# Editing a minibinder against a BESS domain-containing protein

The target is a BESS domain-containing protein from Araneus ventricosus.

Target sequence: MAFLAKHRKEELIALAEDMGIEISPTDKKIDSCKKIKESPDFEEEFVRGCLEDIVKQREAEAAEVKTQREAEALREEREFELEKIRLSNAAEINSVGSARSESVRPRSELRNLMQKYDAQVADISLYLAMFERQARTAEIEESEWVSQLMALLPLDLAQIIIKEPEDKMKDYLHIKGVLLERFKM

Starting binder sequence: SPVERLLRRAERRREELKREFRRLVESGEDVDLNFEYQLYAVEQKKFIPRIKRLERQLEKLRAR

Folding the sequences together gives this model.
Amino acid sequence: MAFLAKHRKEELIALAEDMGIEISPTDKKIDSCKKIKESPDFEEEFVRGCLEDIVKQREAEAAEVKTQREAEALREEREFELEKIRLSNAAEINSVGSARSESVRPRSELRNLMQKYDAQVADISLYLAMFERQARTAEIEESEWVSQLMALLPLDLAQIIIKEPEDKMKDYLHIKGVLLERFKM
Amino acid sequence: SPVERLLRRAERRREELKREFRRLVESGEDVDLNFEYQLYAVEQKKFIPRIKRLERQLEKLRAR
């Protein structure tokens, strides 16, 4: 039992969730340890195994964040060096920039209002039901629904839609059918 | 085994959350559906690693 007290409070909370124990918003580690110990599902080898996996997952996530930060730093360094080269070239071949711009007619874009499709979170039928409702609420013309949906789909699904005939590319019900059929397998 | 029971319970809860959110979407209730989906997605993302951990523990028990 002393091994529970050696873990972080957040690790004990994750363990309690794995064991189906209701989590209190309390901030006391001792309360979490007590609830875990008193669970009818408590078994020391199982609990130790769950904690080991929780710690490993946290360490893996931290390592991935570090790697991503290092990759971003390398990318920023390369962009900085390229910018120095461009500024050096611009000093030699300087030209007058011209003012822009033209007014752009505003339109509603669901990509700014909805999360992109994630198959781990929702099946496609649930996501499409939500999409349809959001599109109607935002009063988006049905002729735009396919193009707006494509901006929300991952590349592999968008590529399936692009292979459809051009006259079907504005037919939302057809595209919905294609997507639903793809996932029924 | 308690591990197997916990795994089945987590799987059922995940499916129940899917059904509850689908009912909300289909009901036509005047709710902030984007906010409700964000809450649903947060809960779903908790279940994915929980189920994986329980499956791994079950594999360990069966390998002994």

All structures and effects on binding described here come from computational prediction, not from measurement at the bench.

1. The first variant has tyrosine in place of Leu6 in the binder's first helix, with aspartate in place of Tyr40 and leucine in place of Gln57 in its second. It is predicted to bind more weakly than the starting design. The binder shifts, and Tyr6 rests on the target's Asp18, whereas leucine lay against Met19, Asp41 and Phe46. Asp40 gives up the ring that covered the target's Val121 and Leu126, and Leu57 cannot form glutamine's hydrogen bonds to the target's Gly49 and Asp53. Any of these losses could matter. The starting sequence remains the working design.

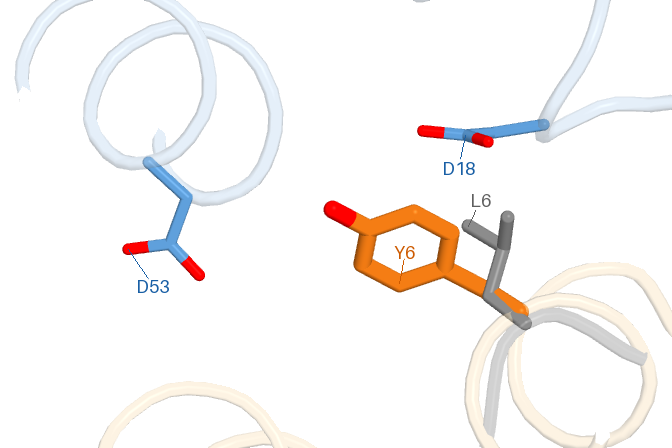
Tyrosine in place of Leu6 near the target's Asp18 and Asp53, with the old binder laid onto the new pose, the old side chain gray, the new one orange and target residues blue. Here and below, any dashes link polar atoms that lie close in one sampled model; the description keeps to bonds found in a majority of the models.

2. Glutamine in place of Leu24 in the first helix, lysine in place of Glu29 in the loop and asparagine in place of Arg50 in the second helix are together expected to hurt badly. No reliable complex emerges, and the edits are dropped. Leu24 and Glu29 had hydrogen-bonded through their backbones to the target's Arg133, while Arg50 formed a salt bridge with its Glu17. Neutral asparagine cannot keep that bridge, and lysine may repel Arg133, but the effects cannot be separated.

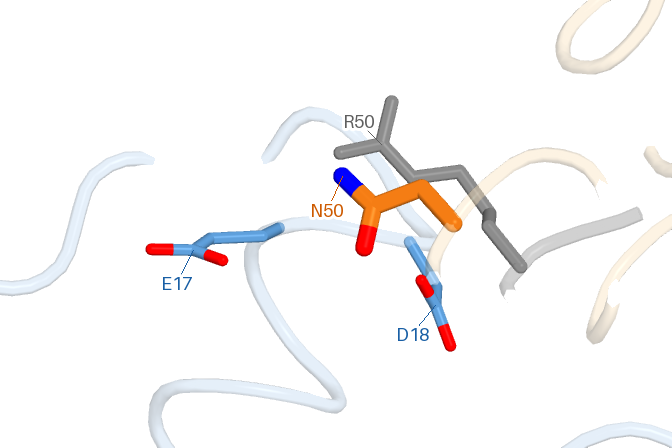
Asparagine in place of Arg50, with the target's Glu17 and Asp18.

3. With phenylalanine in place of Tyr40 in the second helix, predicted binding is essentially unchanged. The ring still lies on the target's Val121 and Leu126, although the hydrogen bond to the Val121 backbone disappears. This suggests that nonpolar contact matters more here than the hydroxyl. The working design keeps tyrosine.

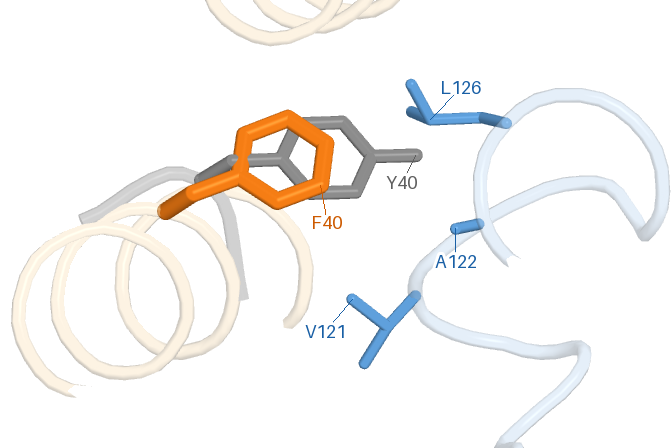
Phenylalanine in place of Tyr40, with the target's Val121, Ala122 and Leu126.

4. The next variant alters the first helix, with lysine in place of Arg9, leucine in place of Arg22 and phenylalanine in place of Leu24. It underperforms in silico, yields no dependable binding arrangement and is set aside. Arg9 had only grazed the target's Gly20, and Leu24 bonded to Arg133 through its backbone. Arg22 had a salt bridge to the target's Asp123 and a hydrogen bond to Ser125. Leucine's side chain can supply neither, a plausible but unproven cause.

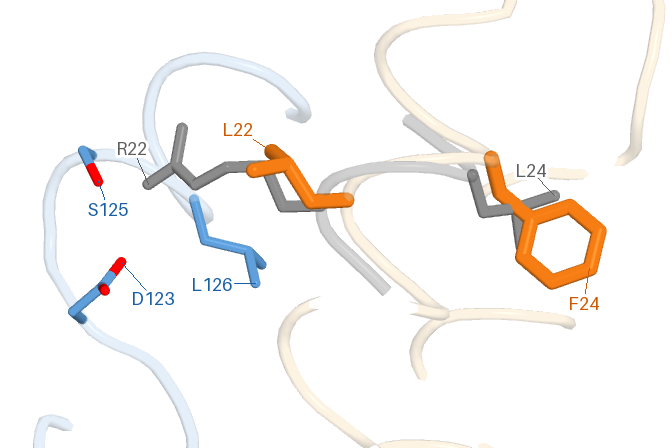
Leucine in place of Arg22 and phenylalanine in place of Leu24, with the target's Asp123, Ser125 and Leu126.

5. Phenylalanine in place of Leu54, in the second helix, makes no clear difference in silico. Leucine touched the target's Phe46, and the larger ring also reaches Asp18 and Cys50. Meanwhile the binder's Arg50 loses its salt bridge to the target's Glu17, which may offset the added packing. Leucine stays.

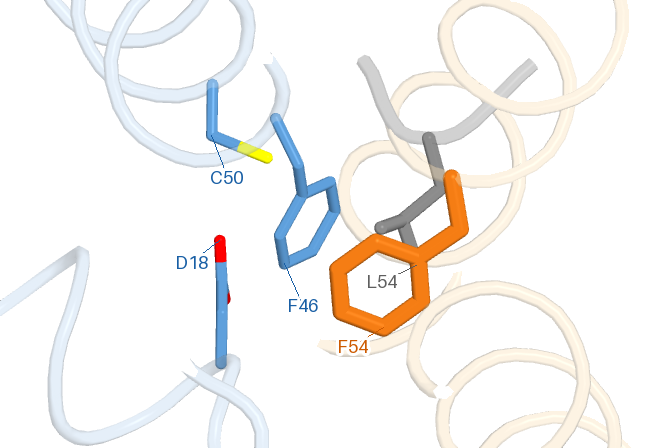
Phenylalanine in place of Leu54, with the target's Asp18, Phe46 and Cys50.

6. Lysine in place of Arg5, histidine in place of Arg14 and proline in place of Arg22, all in the first helix, give a variant predicted to bind far more weakly. The model cannot place it with confidence, and it is discarded. The arginines had bonded to the target's Asp41, Gln120 backbone and Asp123, respectively. Proline is a natural suspect, since it both removes a charge and lacks the backbone hydrogen that a helix needs, though the other edits may contribute.

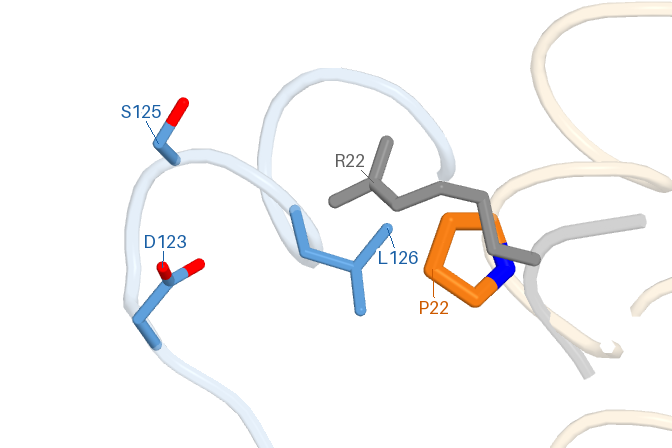
Proline in place of Arg22, with the target's Asp123, Ser125 and Leu126.

7. Glutamine in place of Glu29, in the binder's loop, is expected neither to help nor to hurt. The hydrogen bond to the target's Arg133 comes from the binder's backbone and survives the edit, so the negative charge appears dispensable. The working design is unchanged.

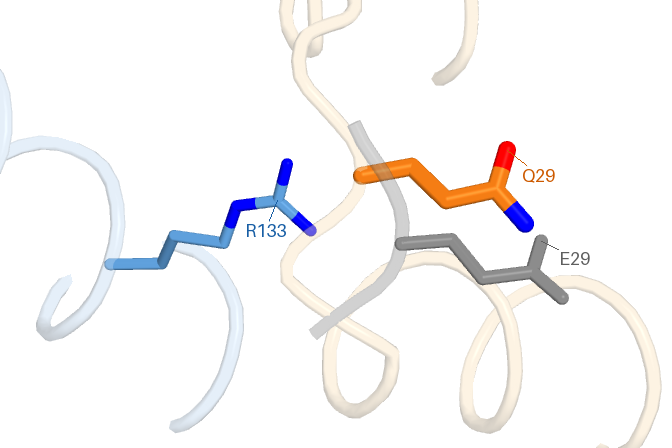
Glutamine in place of Glu29, with the target's Arg133.

8. In the second helix, this variant has tryptophan in place of Tyr37, phenylalanine in place of Tyr40 and arginine in place of Lys45. It is predicted to bind more tightly and becomes the working design. Tyr37 lay against the target's Gln115, Val121 and Met130. The broader tryptophan keeps these contacts, extends to Ala122 and Tyr127, and hydrogen-bonds to Gln115. Arg45 stays on the target's Val121 and adds a salt bridge to Asp118, while Phe40 still covers Val121 and Leu126. Because Phe40 alone was neutral, the gain probably involves Trp37, Arg45 or both.

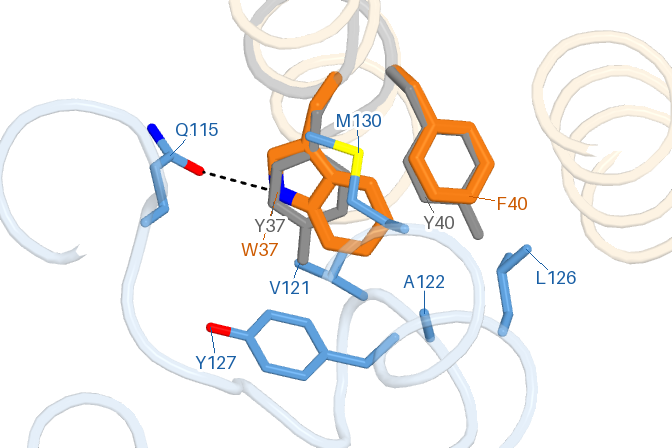
Tryptophan in place of Tyr37 and phenylalanine in place of Tyr40, with the target's Gln115, Val121, Ala122, Leu126, Tyr127 and Met130.

9. Threonine in place of Ile48, in the second helix, outperforms the working design in silico and is carried forward. Isoleucine pressed against the target's Gln120, which the smaller, polar threonine hardly reaches. Elsewhere, the binder's Arg9 gains a hydrogen bond to the target's Gly20 backbone and Arg50 a salt bridge to Asp18, while Arg14 loses its bond to Gln120 and some packing is shed. Less bulk may let the binder settle differently, but the local contact does not explain the gain.

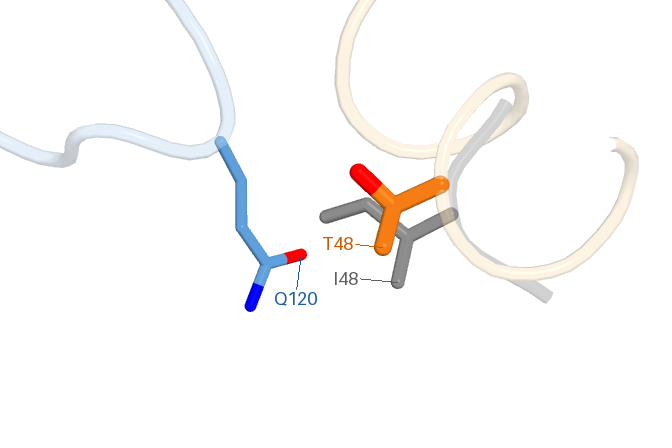
Threonine in place of Ile48, with the target's Gln120.

10. Alanine in place of Trp37, in the second helix, is expected to hurt. A methyl group only brushes the target's Gln115 and Met130, abandoning Val121, Ala122 and Tyr127. This single edit supports the view that a large side chain is needed to cover this mostly nonpolar patch. Tryptophan is retained.

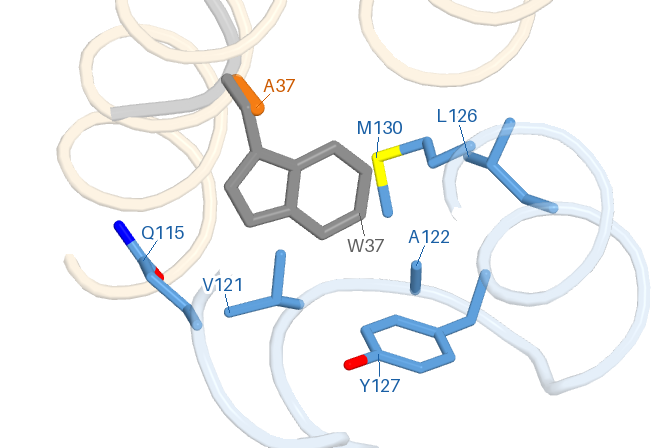
Alanine in place of Trp37, with the target's Gln115, Val121, Ala122, Leu126, Tyr127 and Met130.

11. A variant with tyrosine in place of Phe21, in the first helix, is predicted to bind more weakly. The ring keeps its contact with the target's Met130 and adds Leu126, but the binder's Leu33 comes away from Met130. A hydroxyl may be unwelcome among these nonpolar side chains, although the contacts give no clear answer. Phenylalanine stays.

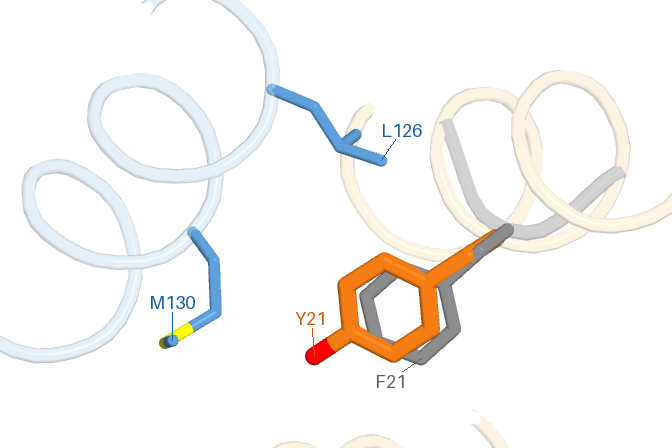
Tyrosine in place of Phe21, with the target's Leu126 and Met130.

12. Tyrosine in place of Leu6 in the first helix is now combined with leucine in place of Ala41 and alanine in place of Arg50 in the second. The variant underperforms severely in silico and is not kept. Tyr6 preserves leucine's contacts and adds the target's Asp18, and Leu41 touches Val121 as alanine did. However, Ala50 forfeits the salt bridges to the target's Glu17 and Asp18, and the binder's Trp37 loses contact with Gln115 and Val121. Lost charge pairing and crowding by Leu41 are both possible causes.

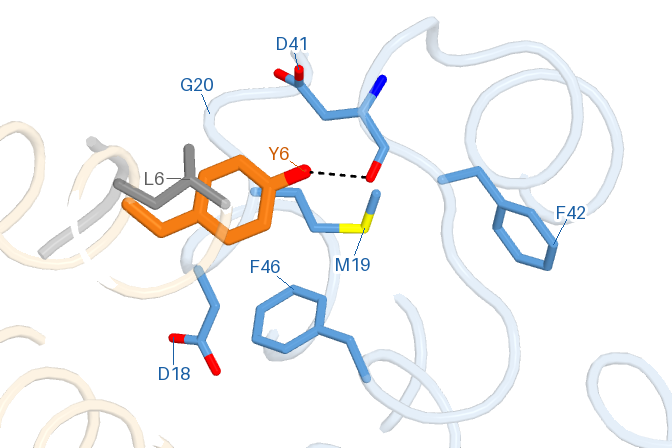
Tyrosine in place of Leu6, with the target's Asp18, Met19, Gly20, Asp41, Phe42 and Phe46.

13. Leucine in place of Lys46, in the second helix, is expected to hurt greatly. Lysine formed a salt bridge with the target's Glu17, and with leucine the model finds no convincing complex. Since nothing else is edited, the positive charge facing this acidic spot is probably important. The working design keeps it.

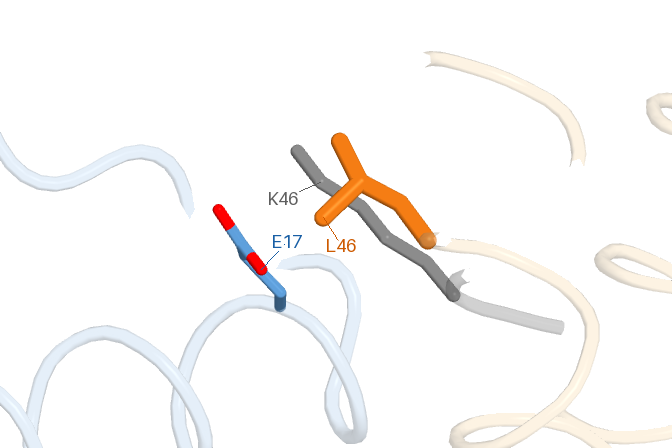
Leucine in place of Lys46, with the target's Glu17.

14. With tyrosine in place of Arg9 in the first helix, and glutamate in place of Leu33 and aspartate in place of Asn34 in the second, the binder is predicted to bind much more weakly. Its placement is uncertain, and the edits are dropped. Arg9 had bonded to the target's Gly20 backbone, Leu33 lay on Met130 and Arg133, and Asn34 on Leu113. Pressing carboxylates against methionine and leucine could be costly, as could losing the arginine.

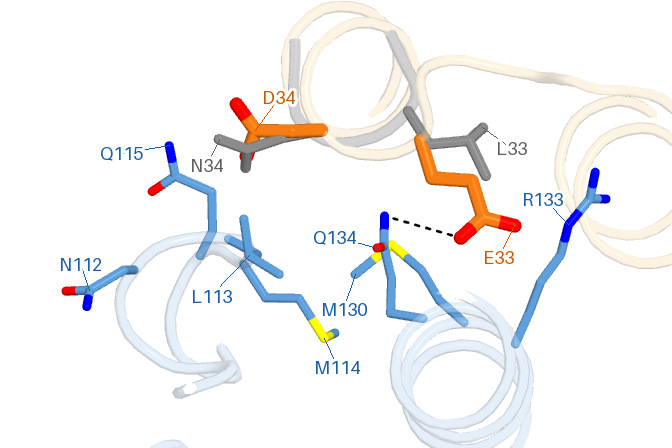
Glutamate in place of Leu33 and aspartate in place of Asn34, with the target's Asn112, Leu113, Met114, Gln115, Met130, Arg133 and Gln134.

15. Phenylalanine in place of Val3 in the first helix, with isoleucine in place of Leu33 and leucine in place of Gln57 in the second, underperforms in silico. Phe3 meets the target's Asp41, whereas valine met the nonpolar Phe46. Ile33 keeps leucine's contacts and adds the target's Gln134. Leu57 again lacks the hydrogen bonds to the target's Gly49 and Asp53, a loss shared with the first variant but never tested alone. None of these edits is adopted.

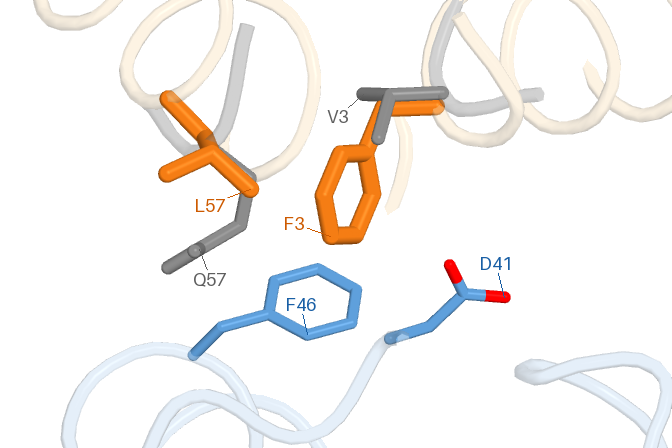
Leucine in place of Gln57 and phenylalanine in place of Val3, with the target's Asp41 and Phe46 and the old binder laid onto the new pose.

16. Isoleucine in place of Leu24, in the first helix, is predicted to bind more weakly, so leucine stays. The backbone hydrogen bond to the target's Arg133 persists, but the binder's Arg9 lets go of Gly20 and its Asn34 of Leu113. The cause seems indirect, perhaps because isoleucine, which branches close to the backbone, suits a helix less well.

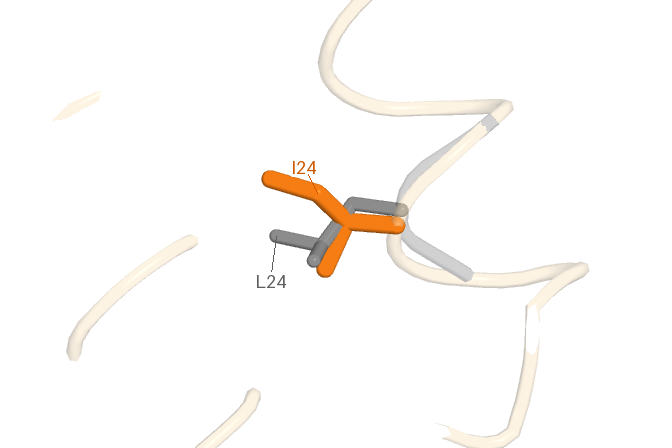
Isoleucine in place of Leu24, with no target residue near enough to be drawn.

The best design overall is the ninth variant, which carries Trp37, Phe40, Arg45 and Thr48. Its modelled interface is confident, and it is predicted to bind far more tightly than the starting design.

Final binder sequence: SPVERLLRRAERRREELKREFRRLVESGEDVDLNFEWQLFAVEQRKFTPRIKRLERQLEKLRAR

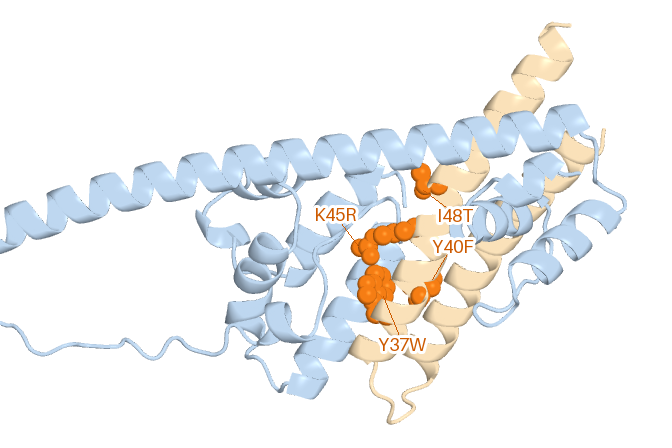
The whole final complex, with the target pale blue, the binder pale orange and side chains that differ from the start shown as orange spheres.

The predictions favor a binder that covers the target's nonpolar surface around Val121, Leu126, Tyr127 and Met130. This calls for a large aromatic residue at binder position 37, preferably tryptophan, an aromatic ring at 40, and phenylalanine rather than tyrosine at 21. They also favor positive charges facing the target's acidic residues. The evidence is clearest for Lys46 opposite Glu17, while support for Arg50 opposite Glu17 and Asp18, and Arg45 opposite Asp118, comes only from combined edits.

Threonine is preferred to isoleucine at binder position 48, and leucine to isoleucine at 24, while position 29 tolerates glutamine and 54 phenylalanine. More tentatively, the predictions favor keeping the binder's Val3 and Leu6 against the target's Phe46, along with the hydrogen-bonding Arg22 and Gln57. They argue against shrinking the side chain at 37 or removing the charge at 46 and, less certainly, against proline within a helix or acidic side chains facing the nonpolar surface.